Variants of a minibinder against a Flavobacteriales ASCH domain-containing protein

The binder covers a surface made of an acidic loop, a strand bearing an exposed tryptophan, and a neighbouring patch of mixed aromatic and charged residues. This surface belongs to an ASCH domain-containing protein from Flavobacteriales, and the binder is a 71-residue minibinder. All structures and binding changes here are computed predictions, not laboratory observations.

Target sequence: MKVLTLQIKRHFLEQILSGEKTDEFRDILPKNEKKYCKIVLHEDDNTYEVTEVVKYDAIRFFNGYKTDRPEVLIEIKNAFVDFEVDEEGVIEWEMEDGTIYPICCMVYQLGKVLERKNI

Starting binder: MKEKYKILGVYDQKKRYVIAVKVTKGDDVEYKLIVISKKRKKINEGDMHWDGFPEVKNKISLEELLKKLSQ

In silico complex, binder last:
């Protein structure tokens, strides 16, 4: 089992446990892209392709850093990249180093709670 | 608790203005993007889910943005 480990605020963790929150979102930036996926720009038509999504089976959420911190292990049902778009296409920004990068996030659709501790 | 809003940055990009906003509701924090198309002046909303904000070019003041929008 490949597990993605993340910190999360208690409020959102409570929403996951209640079923109010069914998706988890994590911004993708040039420095963390490899953690989540691989994105390729096709310059001839200015389109983005997700050529790989790193396969995680579950997320282990921690709330805080104490020994008795709340902890939840939850199944990932599906994972995909969601691009921000407008009428002109994928929304991009220019980083300080001149890199043009799409505004996008990783979406994890959550499944069953597998383990819970201290919550 | 009431929601509190703080602008983290305003960015003058090639095709769009991007406004990063921190939203605080009690102890909870969310990050939002307000994206304004330069061509159509349409406002779109996006989300950010990261505590750290990357170094993005062409940061401007909110005052400068408002002047550009009022034309």
């Amino acid at each position: 089992m490949k597990v993605l480990t993340l910190q999360i605020k208690r409020h959102f963790l409570e929403q996951i446990l209640s079923g109010e929150k069914t998706d988890e979102f994590r911004d993708i930036l040039p420095k963390n892209e490899k953690k989540y996926c691989k994105i390729v720009l096709h310059e001839d038509d200015n389109t983005y392709e997700v050529t790989e999504v790193v396969k995680y089976d579950a997320i282990r959420f921690f709330n805080g850093y104490k020994t008795d911190r709340p902890e939840v292990l939850i199944e990932i049902k599906n994972a995909f990249v969601d691009f921000e778009v407008d009428e002109e296409g994928v929304i991009e920004w220019e980083m300080e180093d001149g890199t043009i990068y799409p505004i996008c996030c990783m979406v994890y659709q959550l499944g069953k709670v597998l383990e819970r501790k201290n919550i | 608790m009431k929601e509190k809003y703080k602008i983290l940055g305003v960015y003058d990009q090639k095709k769009r203005y991007v406004i990063a906003v921190k939203v605080t509701k009690g102890d909870d924090v969310e990050y939002k993007l307000i994206v304004i198309s330069k061509k159509r002046k349409k406002i779109n909303e996006g989300d950010m889910h990261w505590d750290g904000f990357p170094e993005v070019k062409n940061k401007i003041s909110l005052e400068e943005l408002l002047k550009k929008l009022s034309q």

Each mutant is built on the best design so far, the incumbent, and compared with it. Swaps always refer to binder positions.

Mutant 1. If the binder is given Trp50Gly, it is predicted to bind the target far better. In a binder loop, Trp50 rests against target Asp27 and shares a backbone hydrogen bond with it. Glycine keeps the bond without the bulk, while binder His49 gains contact with target Cys105, and binder Gln13 and Lys14 add contacts with target Glu94. A smaller, more flexible residue may let the loop settle. This mutant becomes the incumbent.

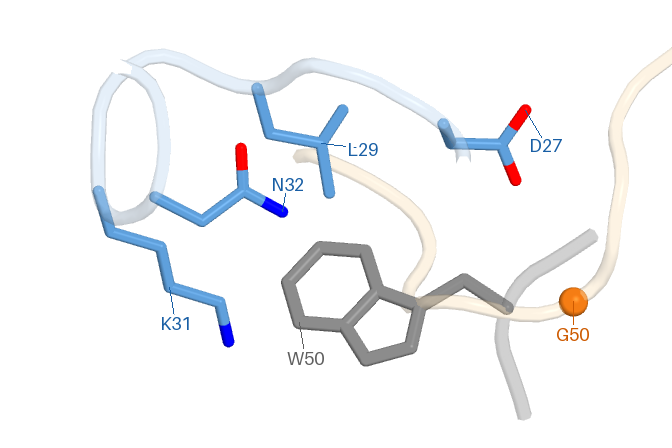
Trp50Gly beside target Asp27 and Leu29, with the old side chain gray, the new one orange and target residues blue. The close-ups each come from a single predicted structure, whose polar contacts are dashed; the text goes by what most predictions agree on, which may be fewer bonds.

Mutant 2. Against the target, the Asp51Gly variant is predicted to perform worse than the incumbent. Asp51, next along the loop, forms a salt bridge with target Arg26 and hydrogen bonds with target Asp27, despite the latter's like charge. Glycine makes no lasting contact, so the loss of these polar links probably explains the decline. Asp51 stays.

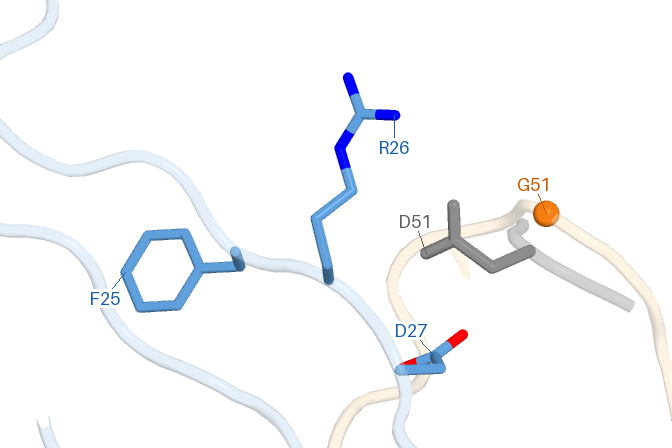
Asp51Gly with target Phe25, Arg26 and Asp27.

Mutant 3. When it comes to Arg16Lys+Glu55Arg, modelled binding gets far worse. On the binder's second strand, Arg16 pairs with target Asp86 and hydrogen bonds to the target backbone at Gly89 and Val90; lysine retains only the packing against target Ile91. At loop position 55, arginine preserves the packing and backbone bond with target Glu96. The lost polar links at position 16 are the more visible cause, but neither swap is tested alone. Both are dropped.

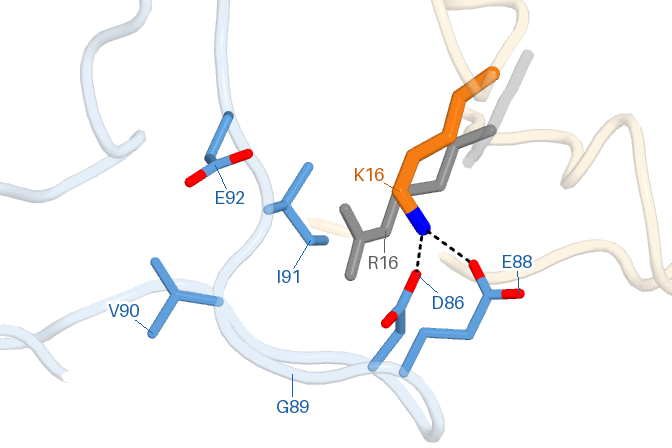
Arg16Lys with target Asp86, Gly89, Val90 and Ile91.

Mutant 4. The model's output for Met48Phe+Val56Leu is impaired binding. Met48, on the fourth strand, touches target Asp27 and Trp93, whereas phenylalanine here touches only Asp27. Leucine at loop position 56 keeps valine's contact with Trp93 and adds target Met95. Binder Arg16 also shifts its contacts along the acidic loop, so this pair alone cannot show which swap costs more. The incumbent stands.

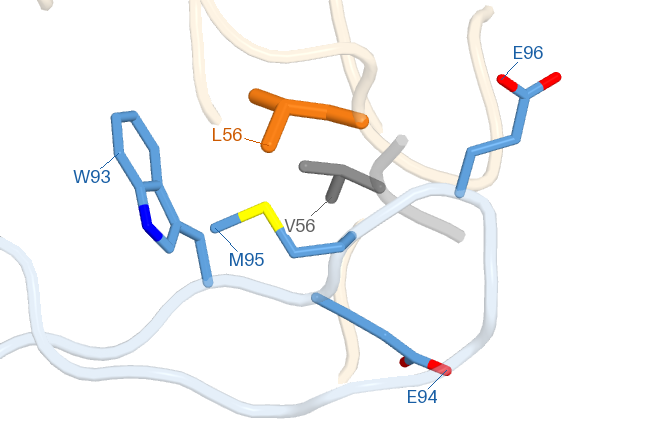
Val56Leu with target Trp93, Glu94, Met95 and Glu96.

Mutant 5. Given Asn44Lys+Val56Leu, the binder is expected to bind far better. Asn44, on the fourth strand, touches target Asp86 and hydrogen bonds to Glu87. Lysine instead forms a salt bridge with target Glu84, bonds to the backbone of Val85, and lies against Val85 and Ile91. Leu56 stays on target Trp93. Lysine's positive tip and long hydrocarbon stem seem well suited to this acidic, partly nonpolar patch, though its share of the gain is not isolated. Both swaps are carried forward.

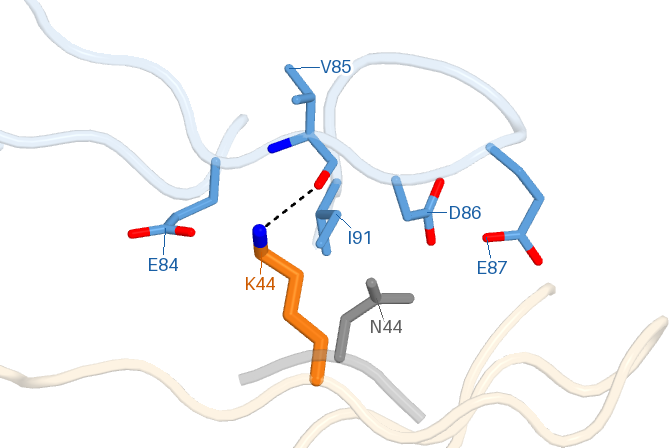
Asn44Lys with target Glu84, Val85, Asp86, Glu87 and Ile91.

Mutant 6. The Val18Met+Gly46Val variant outperforms the incumbent in the prediction. Val18, on the second strand, only grazes target Trp93, and the longer methionine settles against it. On the fourth strand, Gly46 has no stable partner, while valine reaches target Glu84. Each swap plausibly fills spare room at the interface, and either could supply the gain, which comes despite binder Leu33 losing target Ile103. Both join the incumbent.

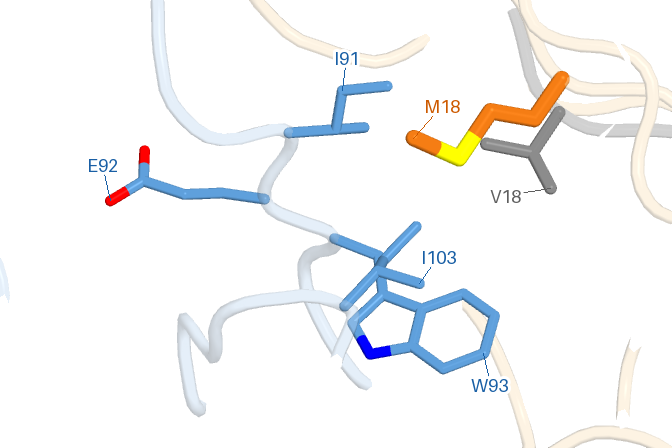
Val18Met with target Ile91, Trp93 and Ile103.

Mutant 7. With His49Phe, predicted binding stays about where it was. In the binder loop, His49 contacts target Phe25, Arg26, Asp27 and Cys105. Phenylalanine loses Arg26 but keeps the rest, including the backbone hydrogen bond to Asp27, which suggests that histidine's ring nitrogens contribute little. His49 is retained.

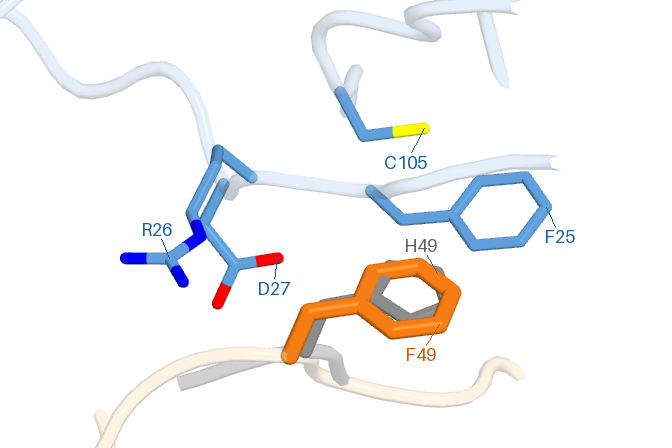
His49Phe with target Phe25, Arg26, Asp27 and Cys105.

Mutant 8. For Met48Phe alone, the model returns weaker binding. Methionine in the present incumbent touches only target Trp93; phenylalanine keeps that contact and adds target Asp27 and Leu29. The contacts therefore do not explain the decline. A rigid ring may fit less comfortably than a flexible chain, which could also account for mutant 4. Met48 stays.

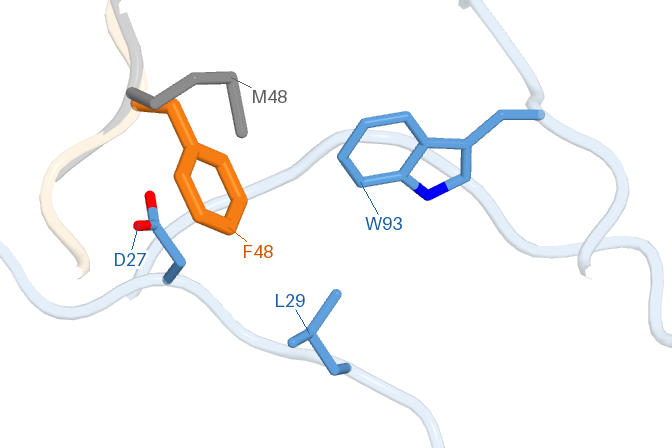
Met48Phe with target Asp27, Leu29 and Trp93.

Mutant 9. If the binder receives Lys42Tyr+His49Phe, it is expected to bind much as before. Tyrosine on the fourth strand leans on target Glu87 as lysine does, and Phe49 again keeps all of histidine's partners except target Arg26. A positive charge at position 42 appears dispensable, even beside an acidic residue. Neither swap is kept.

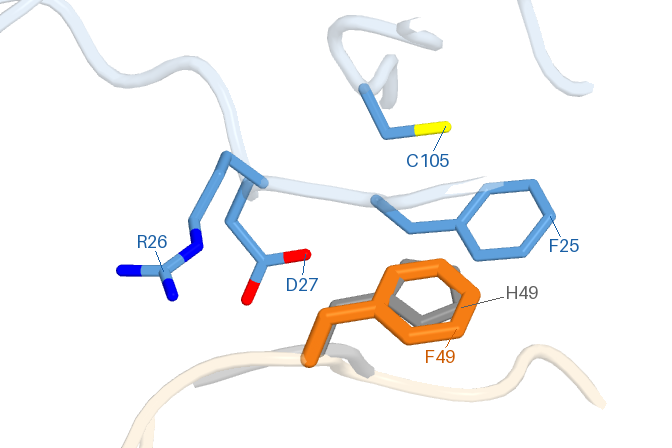
The His49Phe swap of this pair, beside target Phe25, Arg26, Asp27 and Cys105.

Mutant 10. Against the target, Val35Lys+Pro54Leu is computed to perform far worse than the incumbent. On the third strand, lysine exchanges valine's nonpolar contact with target Ile91 for salt bridges to Asp86 and Glu87. In the binder loop, Pro54 nestles against target Leu29, Trp93 and Met95, and leucine holds none of them. The new charge pairs apparently cannot offset the lost packing or a change in loop shape, although the two swaps cannot be judged separately. Both are discarded.

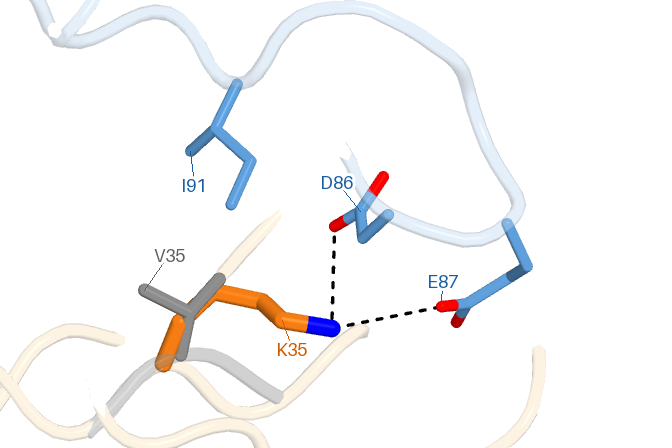
Val35Lys with target Asp86, Glu87 and Ile91.

Mutant 11. As for Lys57Phe, modelled binding is essentially unchanged. This loop position gives up its salt bridge with target Glu94 but keeps its packing and its backbone-to-backbone hydrogen bond there. The main-chain pairing seems to matter more than the charge. The incumbent keeps Lys57.

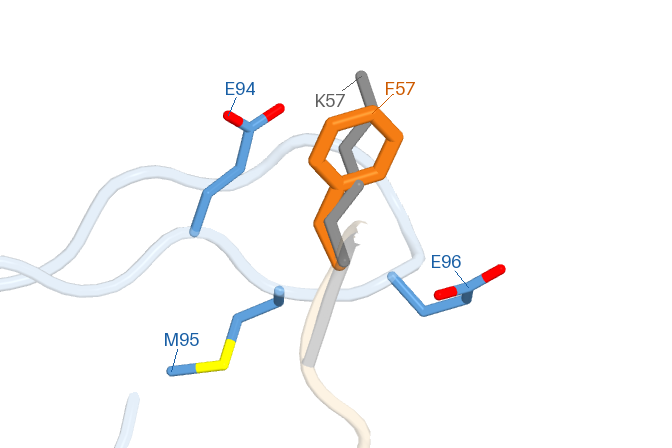
Lys57Phe with target Glu94, Met95 and Glu96.

Mutant 12. The model's output for Val46Ile+His49Met is roughly unaltered binding. Isoleucine stays against target Glu84 and extends to Ile103. Methionine keeps target Phe25 and Asp27, backbone bond included, but lets go of Arg26 and Cys105. Either both changes are minor or they offset each other. Neither is adopted.

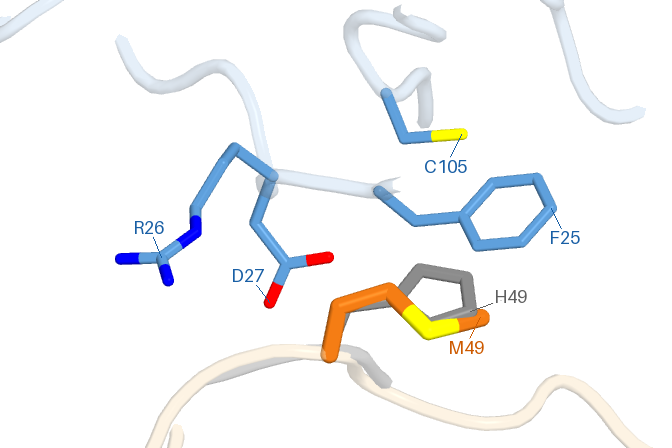
His49Met with target Phe25, Arg26, Asp27 and Cys105.

Mutant 13. Given Arg16His, the binder is predicted to bind about as well as before. Histidine replaces the salt bridge to target Asp86 with a hydrogen bond and still lies against Ile91. The lysine in mutant 3 has no link to Asp86, so reaching that residue may count for more than carrying a positive charge. Arg16 remains.

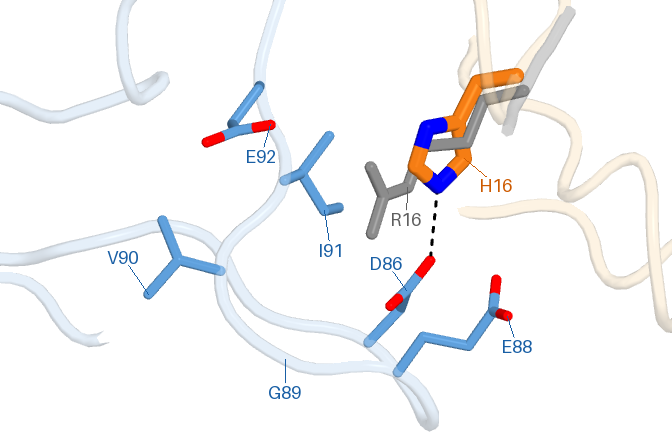
Arg16His with target Asp86, Glu88 and Ile91.

Mutant 14. The His49Trp+Lys57Phe variant performs on par with the incumbent in the model. Tryptophan retains every target partner of His49, while Phe57 again keeps the backbone pairing with target Glu94 without the salt bridge. Position 49 appears to have room for a larger ring, with no evident benefit. The incumbent is unchanged.

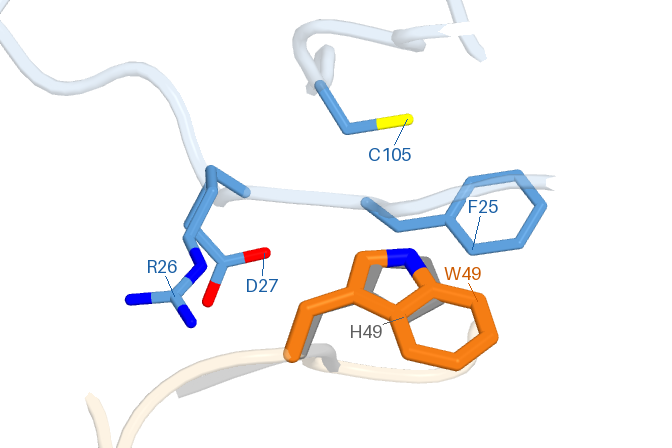
His49Trp with target Phe25, Arg26, Asp27 and Cys105.

Mutant 15. When it comes to Ser37Asn+Glu45Asp, predicted binding holds roughly level. On the third strand, asparagine moves the hydrogen bond of position 37 from target Glu87 to Asp86, and binder Lys42 gains a salt bridge with Glu87. Position 45, on the fourth strand, has no persistent target contact with either side chain. This looks like an even trade along the acidic loop, and the pair is set aside.

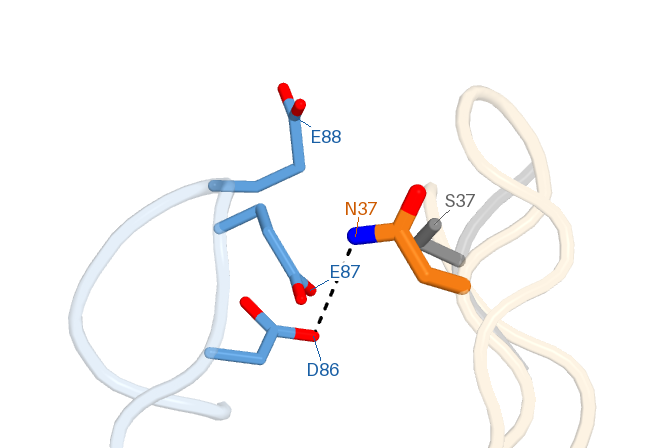
Ser37Asn with target Asp86, Glu87 and Glu88.

Mutant 16. For Arg40Thr+His49Gln, the model reports little change in binding. Arg40, in a loop, rests on target Glu87, which the shorter threonine hardly reaches. Glutamine keeps target Phe25, Arg26 and Asp27, adds a main-chain bond with Asp27, and loses Cys105. As with methionine, the result suggests that position 49 does not need a ring. Neither swap goes forward.

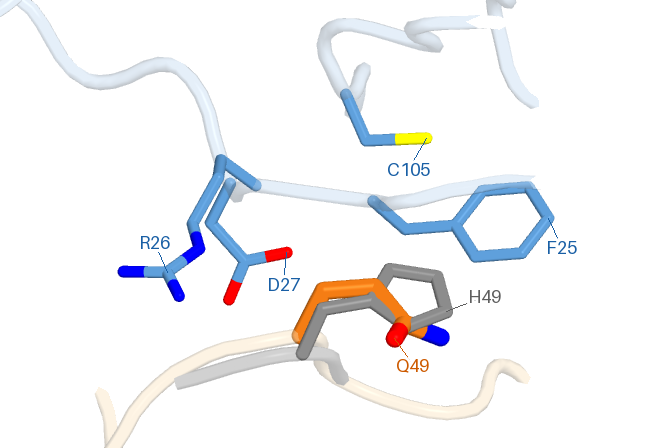
His49Gln with target Phe25, Arg26, Asp27 and Cys105.

Mutant 17. If the binder is given Arg40Thr+Met48Phe, it is expected to bind worse. Threonine this time both touches and hydrogen bonds to target Glu87, and Phe48 again spreads from target Trp93 onto Asp27 and Leu29. The added contacts offer no explanation, but Phe48 is the likelier cause because it also lowers predicted binding on its own. The incumbent stands.

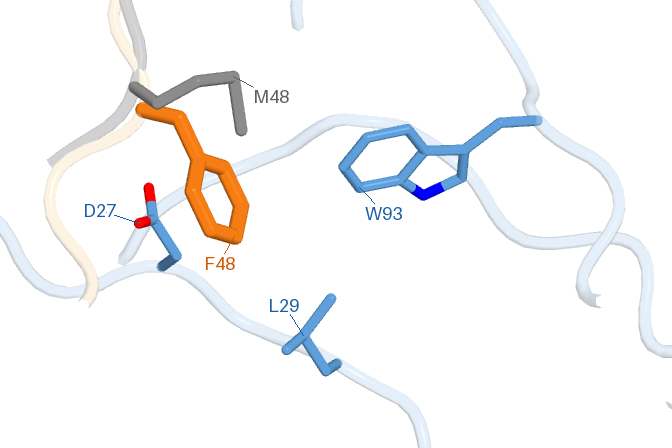
The Met48Phe swap of this pair, beside target Asp27, Leu29 and Trp93.

Mutant 18. Against the target, Lys39Leu is predicted to perform about as well as the incumbent. Both side chains at this loop position lie against target Glu88. Lys39 has no salt bridge there in the incumbent, which may be why removing its charge costs little. Lysine stays.

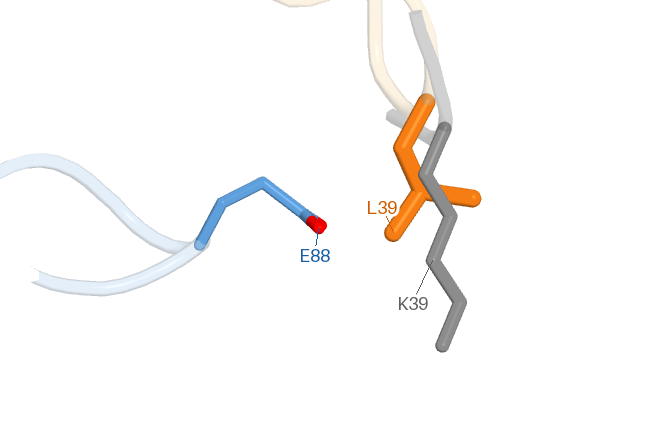
Lys39Leu with target Glu88.

Mutant 19. With Arg16Tyr, computed binding remains about the same. Like histidine, tyrosine trades the salt bridge to target Asp86 for a hydrogen bond and keeps contact with Ile91. Binder Lys39 and Lys42 gain salt bridges to the acidic loop, while binder Val35 and Ser37 lose their contacts with the target, so the changes may balance. The swap is not kept.

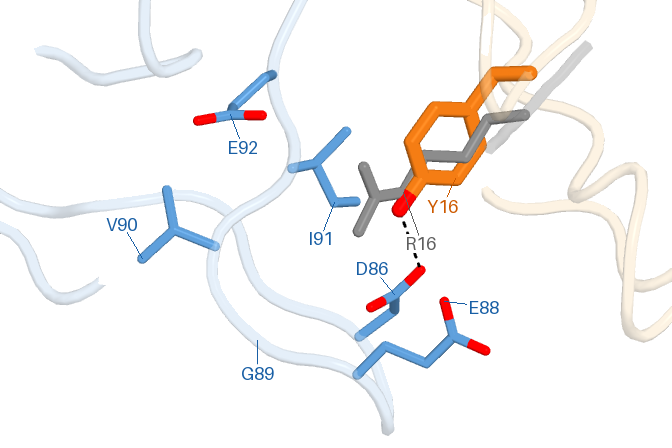
Arg16Tyr with target Asp86, Glu88 and Ile91.

The best design overall is mutant 6, which carries Val18Met+Asn44Lys+Gly46Val+Trp50Gly+Val56Leu. It is predicted to bind far better than the start, and its interface is modelled with confidence.

Final binder: MKEKYKILGVYDQKKRYMIAVKVTKGDDVEYKLIVISKKRKKIKEVDMHGDGFPELKNKISLEELLKKLSQ

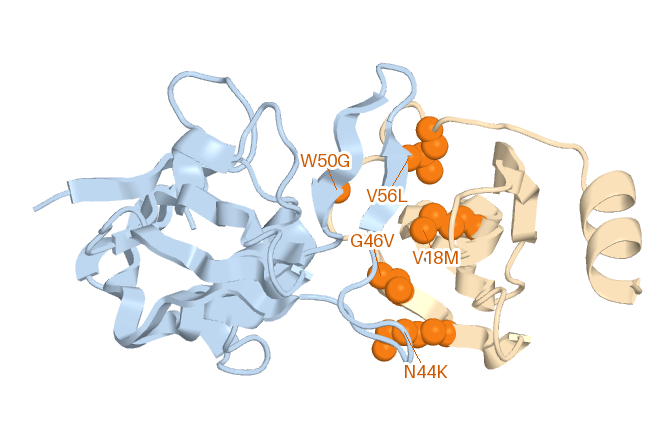
The final complex, with the target pale blue, the binder pale orange and the side chains that differ from the start as orange spheres.

The predictions favor a binder that surrounds target Trp93 with well-fitted nonpolar side chains, here Met18, Leu33, Met48, Pro54 and Leu56. Alongside them, binder positions 55 and 57 pair their backbones with target Glu96 and Glu94, and the charge at 57 appears optional.

At the acidic loop, they favor polar links supported by packing. Binder Lys44 and Val46 meet target Glu84, binder Val35 covers target Ile91, and position 16 takes arginine, histidine or tyrosine, each of which reaches target Asp86. Near target Arg26 and Asp27, the preferred binder loop has Gly50 and Asp51, although Asp51 is not among the stable contacts of the final model. Position 49 accepts varied side chains, all of which keep the backbone bond to Asp27.

The changes to avoid are tryptophan at 50, glycine at 51 and phenylalanine at 48, along with the pairs Arg16Lys+Glu55Arg and Val35Lys+Pro54Leu. Acidic as this surface is, added positive charge does not reliably improve predicted binding, and neither does added contact.